# Editing a nanobody against a Schistosoma DUF6451 protein

Target, the DUF6451 domain-containing protein from Schistosoma: MEDVKTFTYLGSMIDERGGSDADVKARTSKARATYLQLRNVWNSEQLSTNTRVRIFNTNVKTVLLYGAETWRTTKAIIQKIQMFINSCLRKILQIRWPNTINNNVLWERTNQIPVEEEIRRKRWKWIGHT

Starting nanobody binder (numbered sequentially, not by an antibody scheme): EVQLLESGGGLVQPGGSLRLSCAASGFTISDYAMSWVRQAPGKGPEWVSGIDFFLGDTYYADSVKGRFTISRDNSKNTLYLQMNSLRAEDTAVYYCAKFDYYGGGPTIDYRGQGTLVTVSS

Predicted complex (target, then binder):
Amino acid sequence: MEDVKTFTYLGSMIDERGGSDADVKARTSKARATYLQLRNVWNSEQLSTNTRVRIFNTNVKTVLLYGAETWRTTKAIIQKIQMFINSCLRKILQIRWPNTINNNVLWERTNQIPVEEEIRRKRWKWIGHT
Amino acid sequence: EVQLLESGGGLVQPGGSLRLSCAASGFTISDYAMSWVRQAPGKGPEWVSGIDFFLGDTYYADSVKGRFTISRDNSKNTLYLQMNSLRAEDTAVYYCAKFDYYGGGPTIDYRGQGTLVTVSS
């Protein structure tokens, strides 16, 4: 088992200890702030659900997933990101406790795919440009 | 291992107050949505209050709005429920629950034995 020199690992935030967790927390914090700045969009009675989801994808999700193609994605990291997205989507659909729907229905209604697949697609595009 | 330990229940008169605690271990409480669920004798479980993960938006059942306050202390990894203006209908076993939005959908996982709140004159 060889230990690849850390130059490549230092150039990416591939760190199972807490570096990736800290980066994910920073990304979710920035994405949450962006979500809150757009509260008039989410509360608008004049905007369709499809329009709100498009604005979420363009403004919030892009902040959340910035640089995700370089992450070492563990189950825990994927779970945290997916939970953030699912929570925002439920708020956009105005689905509140205790009335909830399962994730598959949520994703069908919002034209979303699991975030693990989104990151995989971003990674392939990133590899194709390097 | 995930563990949730509820405490702070007891016997209290109508109009009184109690603060429930839920000490969490095996996970970081601020990474998950957390809730309080209660079960009165002979009744099914009733969702009481929730606190969303991350920045901590709070939610309440209509029956407790204005009387109960959910909160957390991340440094102690502990969830709280401050219950004021208690009524006889608040008598129940109170459980804290970890909410999981990952996978097939949100689930509530009840941990420990709960803590009994009895409101009686």
């Amino acid at each position: 088992m060889e230990d690849v020199k850390t130059f490549t690992y230092l150039g990416s935030m591939i760190d199972e200890r807490g570096g990736s967790d800290a980066d994910v927390k920073a990304r979710t914090s920035k994405a949450r702030a962006t979500y809150l700045q757009l509260r008039n969009v989410w509360n608008s009675e004049q905007l369709s659900t499809n329009t709100r989801v498009r604005i979420f994808n363009t403004n919030v999700k892009t902040v959340l997933l910035y640089g995700a193609e370089t992450w070492r994605t563990t189950k825990a990291i994927i779970q945290k990101i997916q939970m953030f997205i699912n929570s925002c989507l439920r708020k956009i659909l105005q689905i509140r406790w205790p009335n909830t729907i399962n994730n598959n229905v949520l994703w069908e209604r919002t034209n979303q795919i699991p975030v693990e697949e989104e990151i995989r697609r971003k990674r392939w595009k990133w590899i194709g440009h390097t | 291992e995930v563990q949730l330990l509820e405490s702070g229940g007891g016997l209290v008169q109508p109009g009184g107050s109690l603060r429930l605690s839920c000490a969490a271990s095996g996970f970081t409480i601020s990474d998950y949505a957390m809730s309080w669920v209660r079960q009165a004798p002979g009744k099914g479980p009733e969702w009481v209050s929730g606190i969303d993960f991350f920045l901590g938006d709070t939610y309440y059942a209509d029956s407790v709005k204005g009387r109960f306050t959910i909160s957390r202390d991340n440094s102690k990894n502990t969830l709280y429920l401050q219950m004021n203006s208690l009524r006889a209908e608040d008598t129940a076993v109170y459980y804290c629950a970890k909410f999981d939005y990952y996978g097939g959908g949100p689930t509530i996982d009840y941990r420990g034995q709960g803590t009994l709140v009895t409101v009686s004159s």

Every structure and every effect on binding described here comes from computation, not from experiment.

## Trial 1: Y102F

Is the binder's Y102F edit a predicted gain, a loss or neutral for binding?

Result: Neutral. The starting design remains the baseline, the best design so far, on which each new trial is built.

The edit removes the hydroxyl from a tyrosine in the CDR3 loop and keeps the aromatic ring. Neither version can be placed on the target with confidence, so there are no reliable contacts to compare.

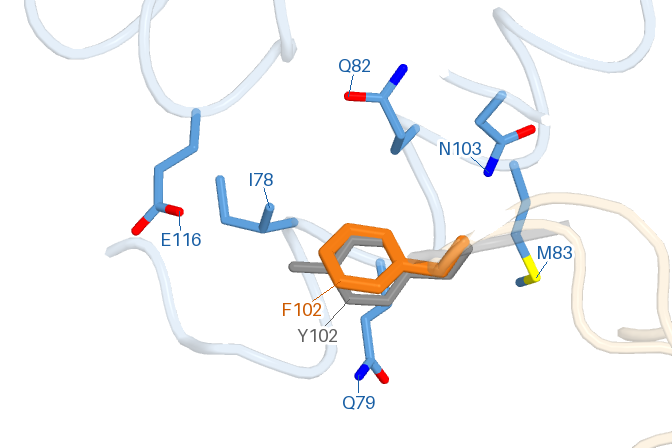
Y102F near target Q79, Q82, M83 and E116, with the old side chain in gray, the new one in orange and target residues in blue. These views use one predicted model apiece and draw its polar contacts as dashes; some don't hold up in repeat predictions, and the text doesn't count them.

## Trial 2: Y101H

After Y101H, is the binder predicted to attach to the target better than before?

Result: No, about as before. The edit is not kept.

This neighboring CDR3 position trades tyrosine for a smaller, more polar ring that can donate or accept hydrogen bonds. The binder's placement stays uncertain, and no target partner can be assigned to either ring.

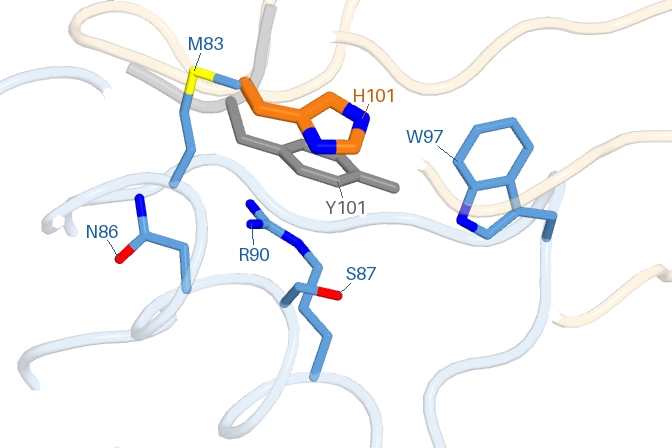
Y101H, shown with target M83, N86, S87, R90 and W97.

## Trial 3: F53R and G105H

Suppose you need a binder at least as good as the baseline. Does the variant with F53R and G105H clear that bar?

Result: No, its predicted binding falls short. Both edits are dropped.

F53R replaces a hydrophobic ring in CDR2 with a positive charge, while G105H adds a ring at a flexible CDR3 glycine. With no dependable model of the complex before or after, contacts cannot explain the decline, and either edit could be responsible.

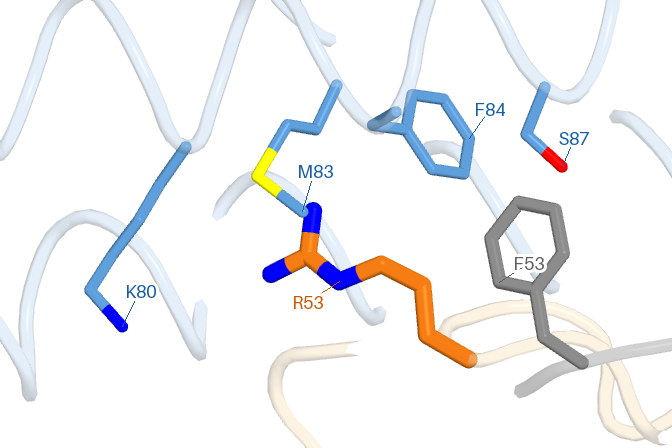
F53R, shown with target K80, M83, F84 and S87.

## Trial 4: F54G

Would you expect F54G to help this binder engage the target?

Result: No, it is predicted to hinder engagement. The baseline keeps F54.

Glycine removes the whole aromatic side chain from this CDR2 position and frees the backbone to move. The ring may supply useful hydrophobic surface or help shape the loop, but this is only an inference, since neither design settles clearly on the target.

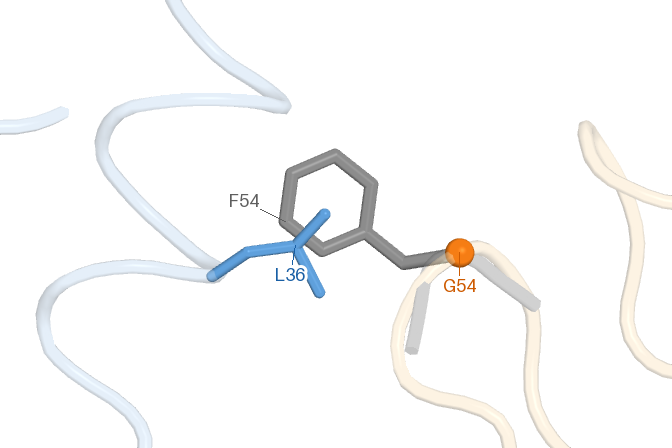
F54G beside target L36, with the old binder laid onto the new pose.

## Trial 5: D31Y and S35Y

How would you label the variant with D31Y and S35Y: gain, loss or neutral?

Result: A loss in predicted binding. Neither edit carries forward.

Both edits put bulky tyrosines into the binder's CDR1, one replacing a negative charge and the other a small polar side chain. Lost charge or crowding could matter, but the modelled complexes are too uncertain to tell.

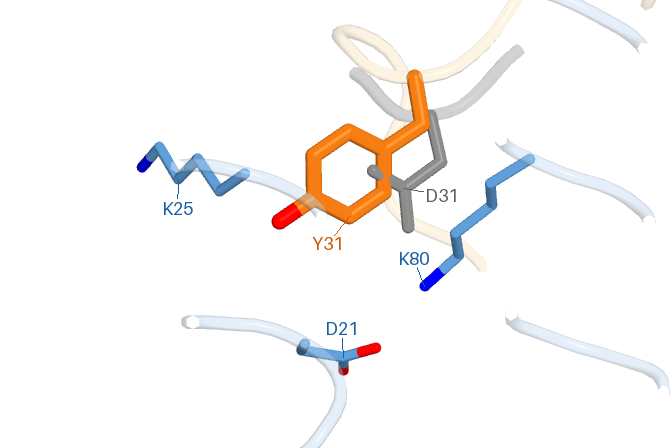
D31Y, shown with target D21, K25 and K80.

## Trial 6: F54A, F99I and P106R

Can you say whether the binder attaches better after F54A, F99I and P106R?

Result: No, it is predicted to attach less well. The baseline is unchanged.

The binder gives up aromatic rings at position 54 in CDR2 and position 99 in CDR3, and a rigid CDR3 proline becomes a flexible, positive arginine. No trustworthy contacts emerge. The outcome agrees with the earlier cost of removing F54, although it cannot be pinned on any one edit.

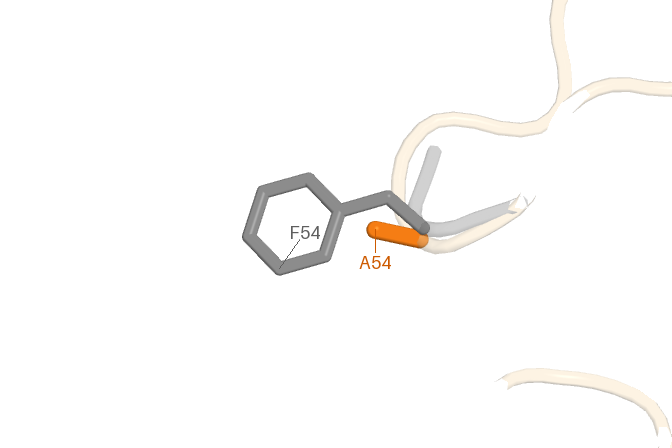
F54A, with the old binder laid onto the new pose and no target residue close enough to be drawn.

## Trial 7: F54G, G105S and P106Y

Is the variant with F54G, G105S and P106Y at least as good as the baseline?

Result: No, it falls short in predicted binding. All three edits are set aside.

Here the removal of the CDR2 ring comes with a small hydroxyl side chain and a new aromatic ring in CDR3. The binding arrangement is still unresolved. F54G is already unfavorable alone, and the two CDR3 edits together fail to make up for it, which says little about either one separately.

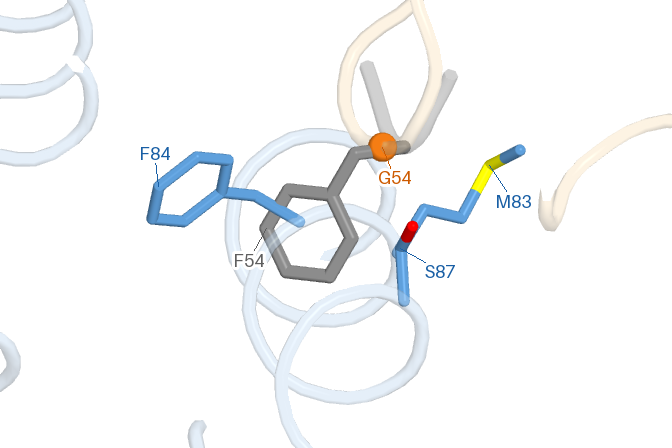
F54G near target M83, F84 and S87, with the old binder laid onto the new pose.

## Trial 8: F54R

Should F54R help the binder engage the target?

Result: No, it is expected to hinder engagement. F54 stays.

Arginine keeps a large side chain at this CDR2 position but makes it charged and flexible. Again there are no reliable contacts to inspect. Since glycine and arginine each do worse than phenylalanine, the position seems to favor hydrophobic or aromatic character over size alone.

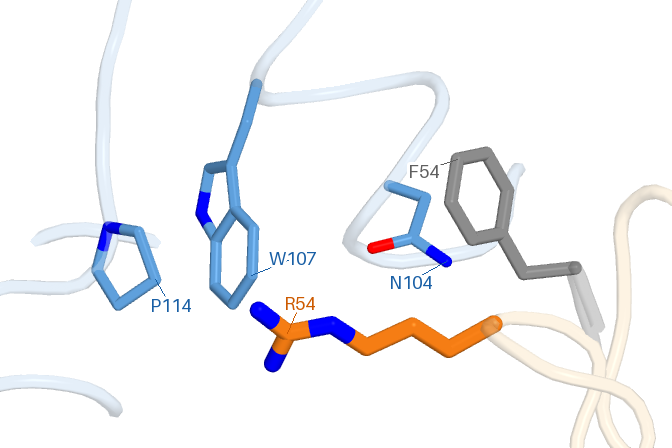
F54R near target N104, W107 and P114, with the old binder laid onto the new pose.

## Trial 9: F53N, Y101D and G104P

Do F53N, Y101D and G104P together make a gain, a loss or no difference?

Result: A large gain in predicted binding. This variant becomes the baseline, and all three edits carry forward.

Where the starting design has no well-defined placement, this one makes specific contacts. In CDR2, binder N53 hydrogen-bonds to target S87. In CDR3, binder D101 forms a salt bridge with target R90, backbone hydrogen bonds with target N86 and N103, and a further hydrogen bond to target N103. Binder P104 bonds backbone to backbone with target N103 and N104.

These target residues lie in helices and offer polar groups and a positive charge, which suits asparagine and aspartate. Proline restricts the backbone and may hold CDR3 in a shape that presents its carbonyl for hydrogen bonding. Each explanation is plausible, but this trial cannot divide the credit.

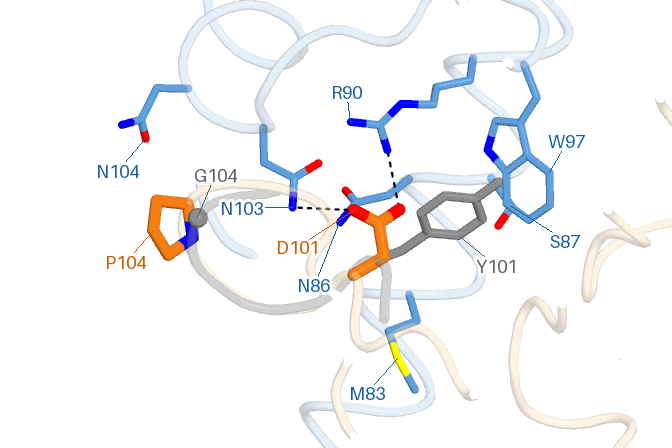
Y101D and G104P, shown with target N86, S87, R90, W97, N103 and N104.

## Trial 10: Y102W and P106V

With Y102W and P106V, does the binder attach better than before?

Result: No, it is predicted to attach less well. The baseline keeps Y102 and P106.

In the baseline's CDR3, Y102 rests against target Q79 and Q82 and hydrogen-bonds to target E116, while P106 lies against target R90. In the variant, W102 sits against target S87 and R90 instead, and V106 only grazes target R90 and T100.

The changes spread along the loop. Binder D101 loses its backbone hydrogen bonds with target N86 and N103, and binder G103 loses its own with target N103. A different hydrogen bond from D101 to target N86 and new packing between binder P104 and target W97 apparently do not compensate. The larger ring, the loss of proline's rigidity, or both may pull CDR3 out of its favored fit.

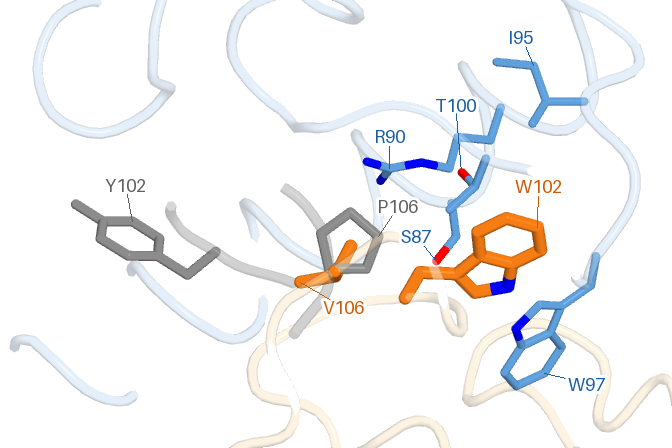
Y102W and P106V near target S87, R90, I95, W97 and T100, with the old binder laid onto the new pose.

## Trial 11: D101Y

You need to match or beat the baseline. Does the D101Y variant manage it?

Result: No, its predicted binding falls short. D101 is retained.

This edit restores the original CDR3 tyrosine and so isolates one part of trial 9. Binder Y101 keeps the backbone hydrogen bonds with target N86 and N103 and packs against target S87 and R90. It gives up aspartate's salt bridge with R90 and the additional hydrogen bond to N103.

Elsewhere, binder Y102 gains a backbone hydrogen bond with target N103, and binder P106 meets target I101. That the variant still does worse suggests that pairing a negative charge with target R90 is worth more than laying a ring against it.

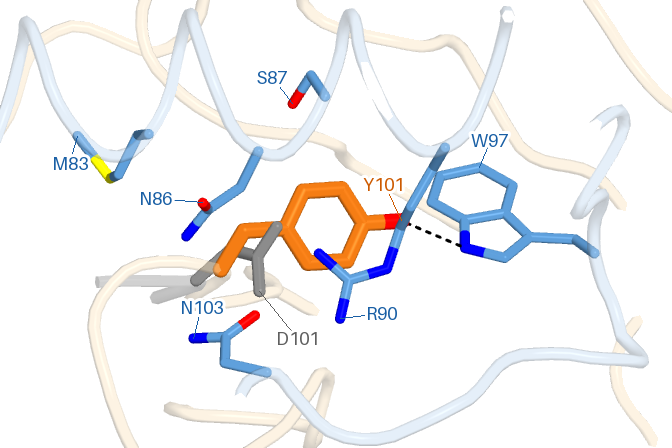
D101Y, shown with target N86, S87, R90 and N103.

## Trial 12: G56Y

Would you expect G56Y to improve engagement with the target?

Result: Yes, it is predicted to help. G56Y joins the baseline.

Binder G56, in CDR2, has no consistent contact with the target. Tyrosine reaches target R32, packing against it and forming a hydrogen bond. Its neighbors engage the same arginine: binder N53 gains a backbone hydrogen bond with it, and binder F54 gains packing.

Tyrosine suits arginine because its ring can lie along the long side chain while its hydroxyl offers a polar partner. The improvement probably reflects both this direct contact and a better seating of CDR2 around target R32.

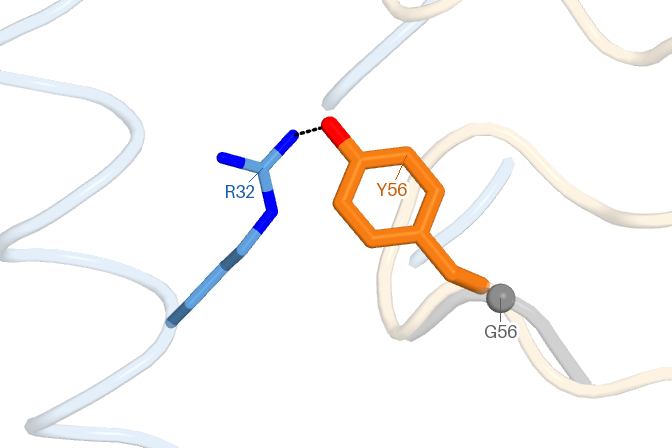
G56Y, shown with target R32.

## Trial 13: F99G

Would you label F99G a gain, a loss or neutral for binding?

Result: A predicted loss. The edit is not carried forward.

Binder F99, in CDR3, presses against W97, a large aromatic residue in a target loop. Glycine has no side chain to fill that space and makes no lasting target contact.

Other interactions also disappear: the salt bridge from binder D101 to target R90, and the packing of binder F54 on target R32 and binder Y102 on target Q79. Binder Y102 now touches target N102, and binder P104 touches target W97. A side chain at position 99 therefore seems both to cover W97 and to support the surrounding interface.

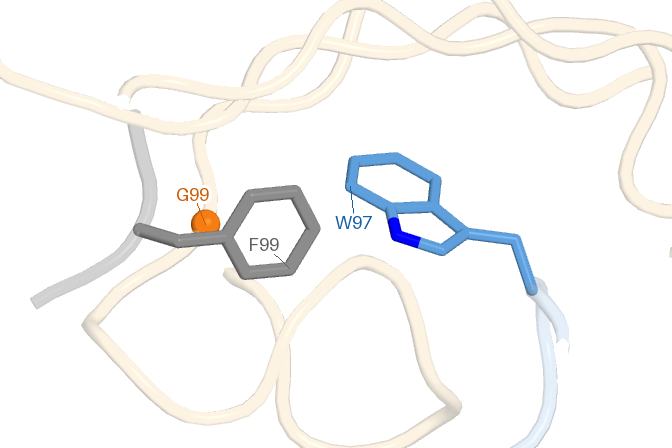
F99G, shown with target W97.

## Trial 14: D57W

Does the binder attach to the target better after D57W?

Result: No, it is predicted to attach far less well. The baseline keeps D57.

Binder D57, in CDR2, forms a salt bridge with target K91. Tryptophan can lie against that lysine but offers no opposite charge. Binder N53 also loses its backbone hydrogen bond with target R32, while binder P106 gains packing against target R90.

The lost charge pair is the likeliest cause, perhaps compounded by a bulky ring disturbing CDR2. As with D101Y, aromatic packing appears a poor substitute for a salt bridge to one of this target's basic residues.

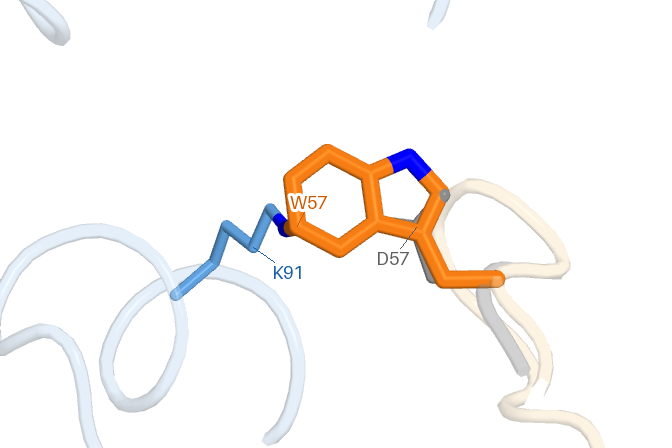
D57W, shown with target K91.

## Trial 15: F99I and G105S

Does the variant with F99I and G105S clear the bar set by the baseline?

Result: Yes, and it surpasses it in predicted binding. Both edits enter the baseline.

Both positions are in CDR3. Binder I99 packs against target W97 as phenylalanine does, so a branched aliphatic side chain can preserve the contact that glycine loses. Binder G105 only brushes target N102 and N103, and S105 has just a light contact with target N102.

These contacts do not explain the improvement. Isoleucine might fit more comfortably, or serine might steady the loop. Each edit appears earlier in an unfavorable combination that also removes F54, but neither is tested alone, so the credit belongs to the pair.

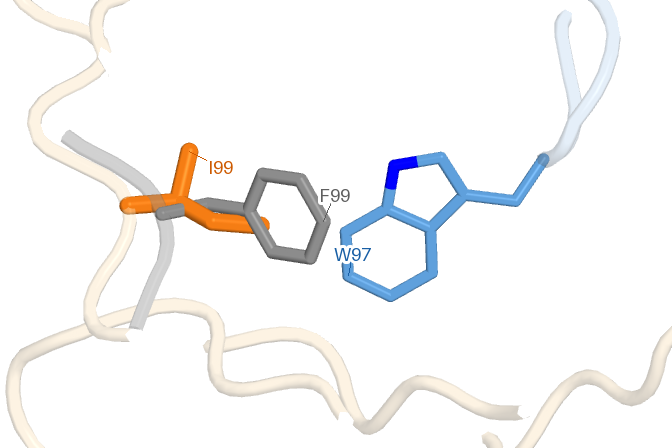
F99I, shown with target W97.

## The design with F53N, G56Y, F99I, Y101D, G104P and G105S

The best design overall is the variant from trial 15: EVQLLESGGGLVQPGGSLRLSCAASGFTISDYAMSWVRQAPGKGPEWVSGIDNFLYDTYYADSVKGRFTISRDNSKNTLYLQMNSLRAEDTAVYYCAKIDDYGPSPTIDYRGQGTLVTVSS

Its predicted binding is far better than that of the starting nanobody, and its interface is modelled with confidence.

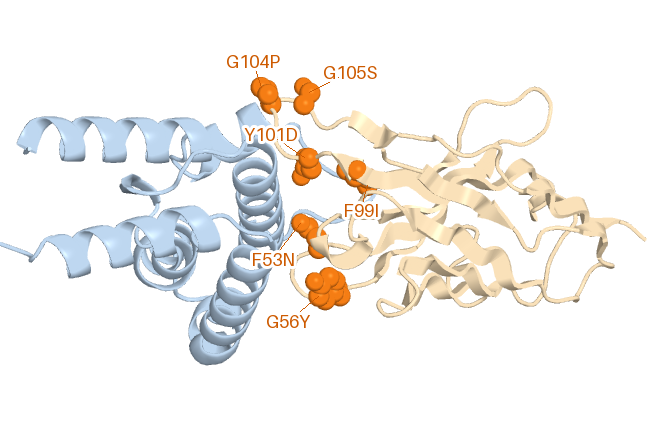
The whole final complex, with the target in pale blue, the binder in pale orange and the side chains that differ from the start as orange spheres.

## What does this target want from a binder?

The predictions favor acidic side chains facing the target's positive charges. Binder D57 pairs with target K91, and binder D101 with target R90. Replacing either with an aromatic residue weakens predicted binding, severely so at position 57. Binder D31 also pairs with target K80, though no trial isolates its contribution.

They also favor hydrophobic packing alongside those charge pairs. Binder F54 nestles among target R32, Y35, F84, S87, C88 and K91, with binder L55 extending the patch to target L36. A tyrosine at binder position 56 adds packing and a hydrogen bond at target R32. Target W97 is covered by binder A33, Y59, I99 and the framework residue W47, and position 99 appears to need a substantial hydrophobic side chain, though not necessarily an aromatic one.

Hydrogen bonds and loop shape complete the modelled fit. Binder N53 offers a small polar side chain to target S87, while binder D101, G103 and P104 make backbone hydrogen bonds across the patch formed by target N86, N103 and N104. Binder Y102 lies against target Q79, Q82 and M83.

The predictions argue against stripping or charging binder F54, placing glycine at position 99, trading the salt bridges for rings, or combining Y102W with P106V. They favor added bulk where it reaches a partner without displacing an existing interaction, as at binder position 56.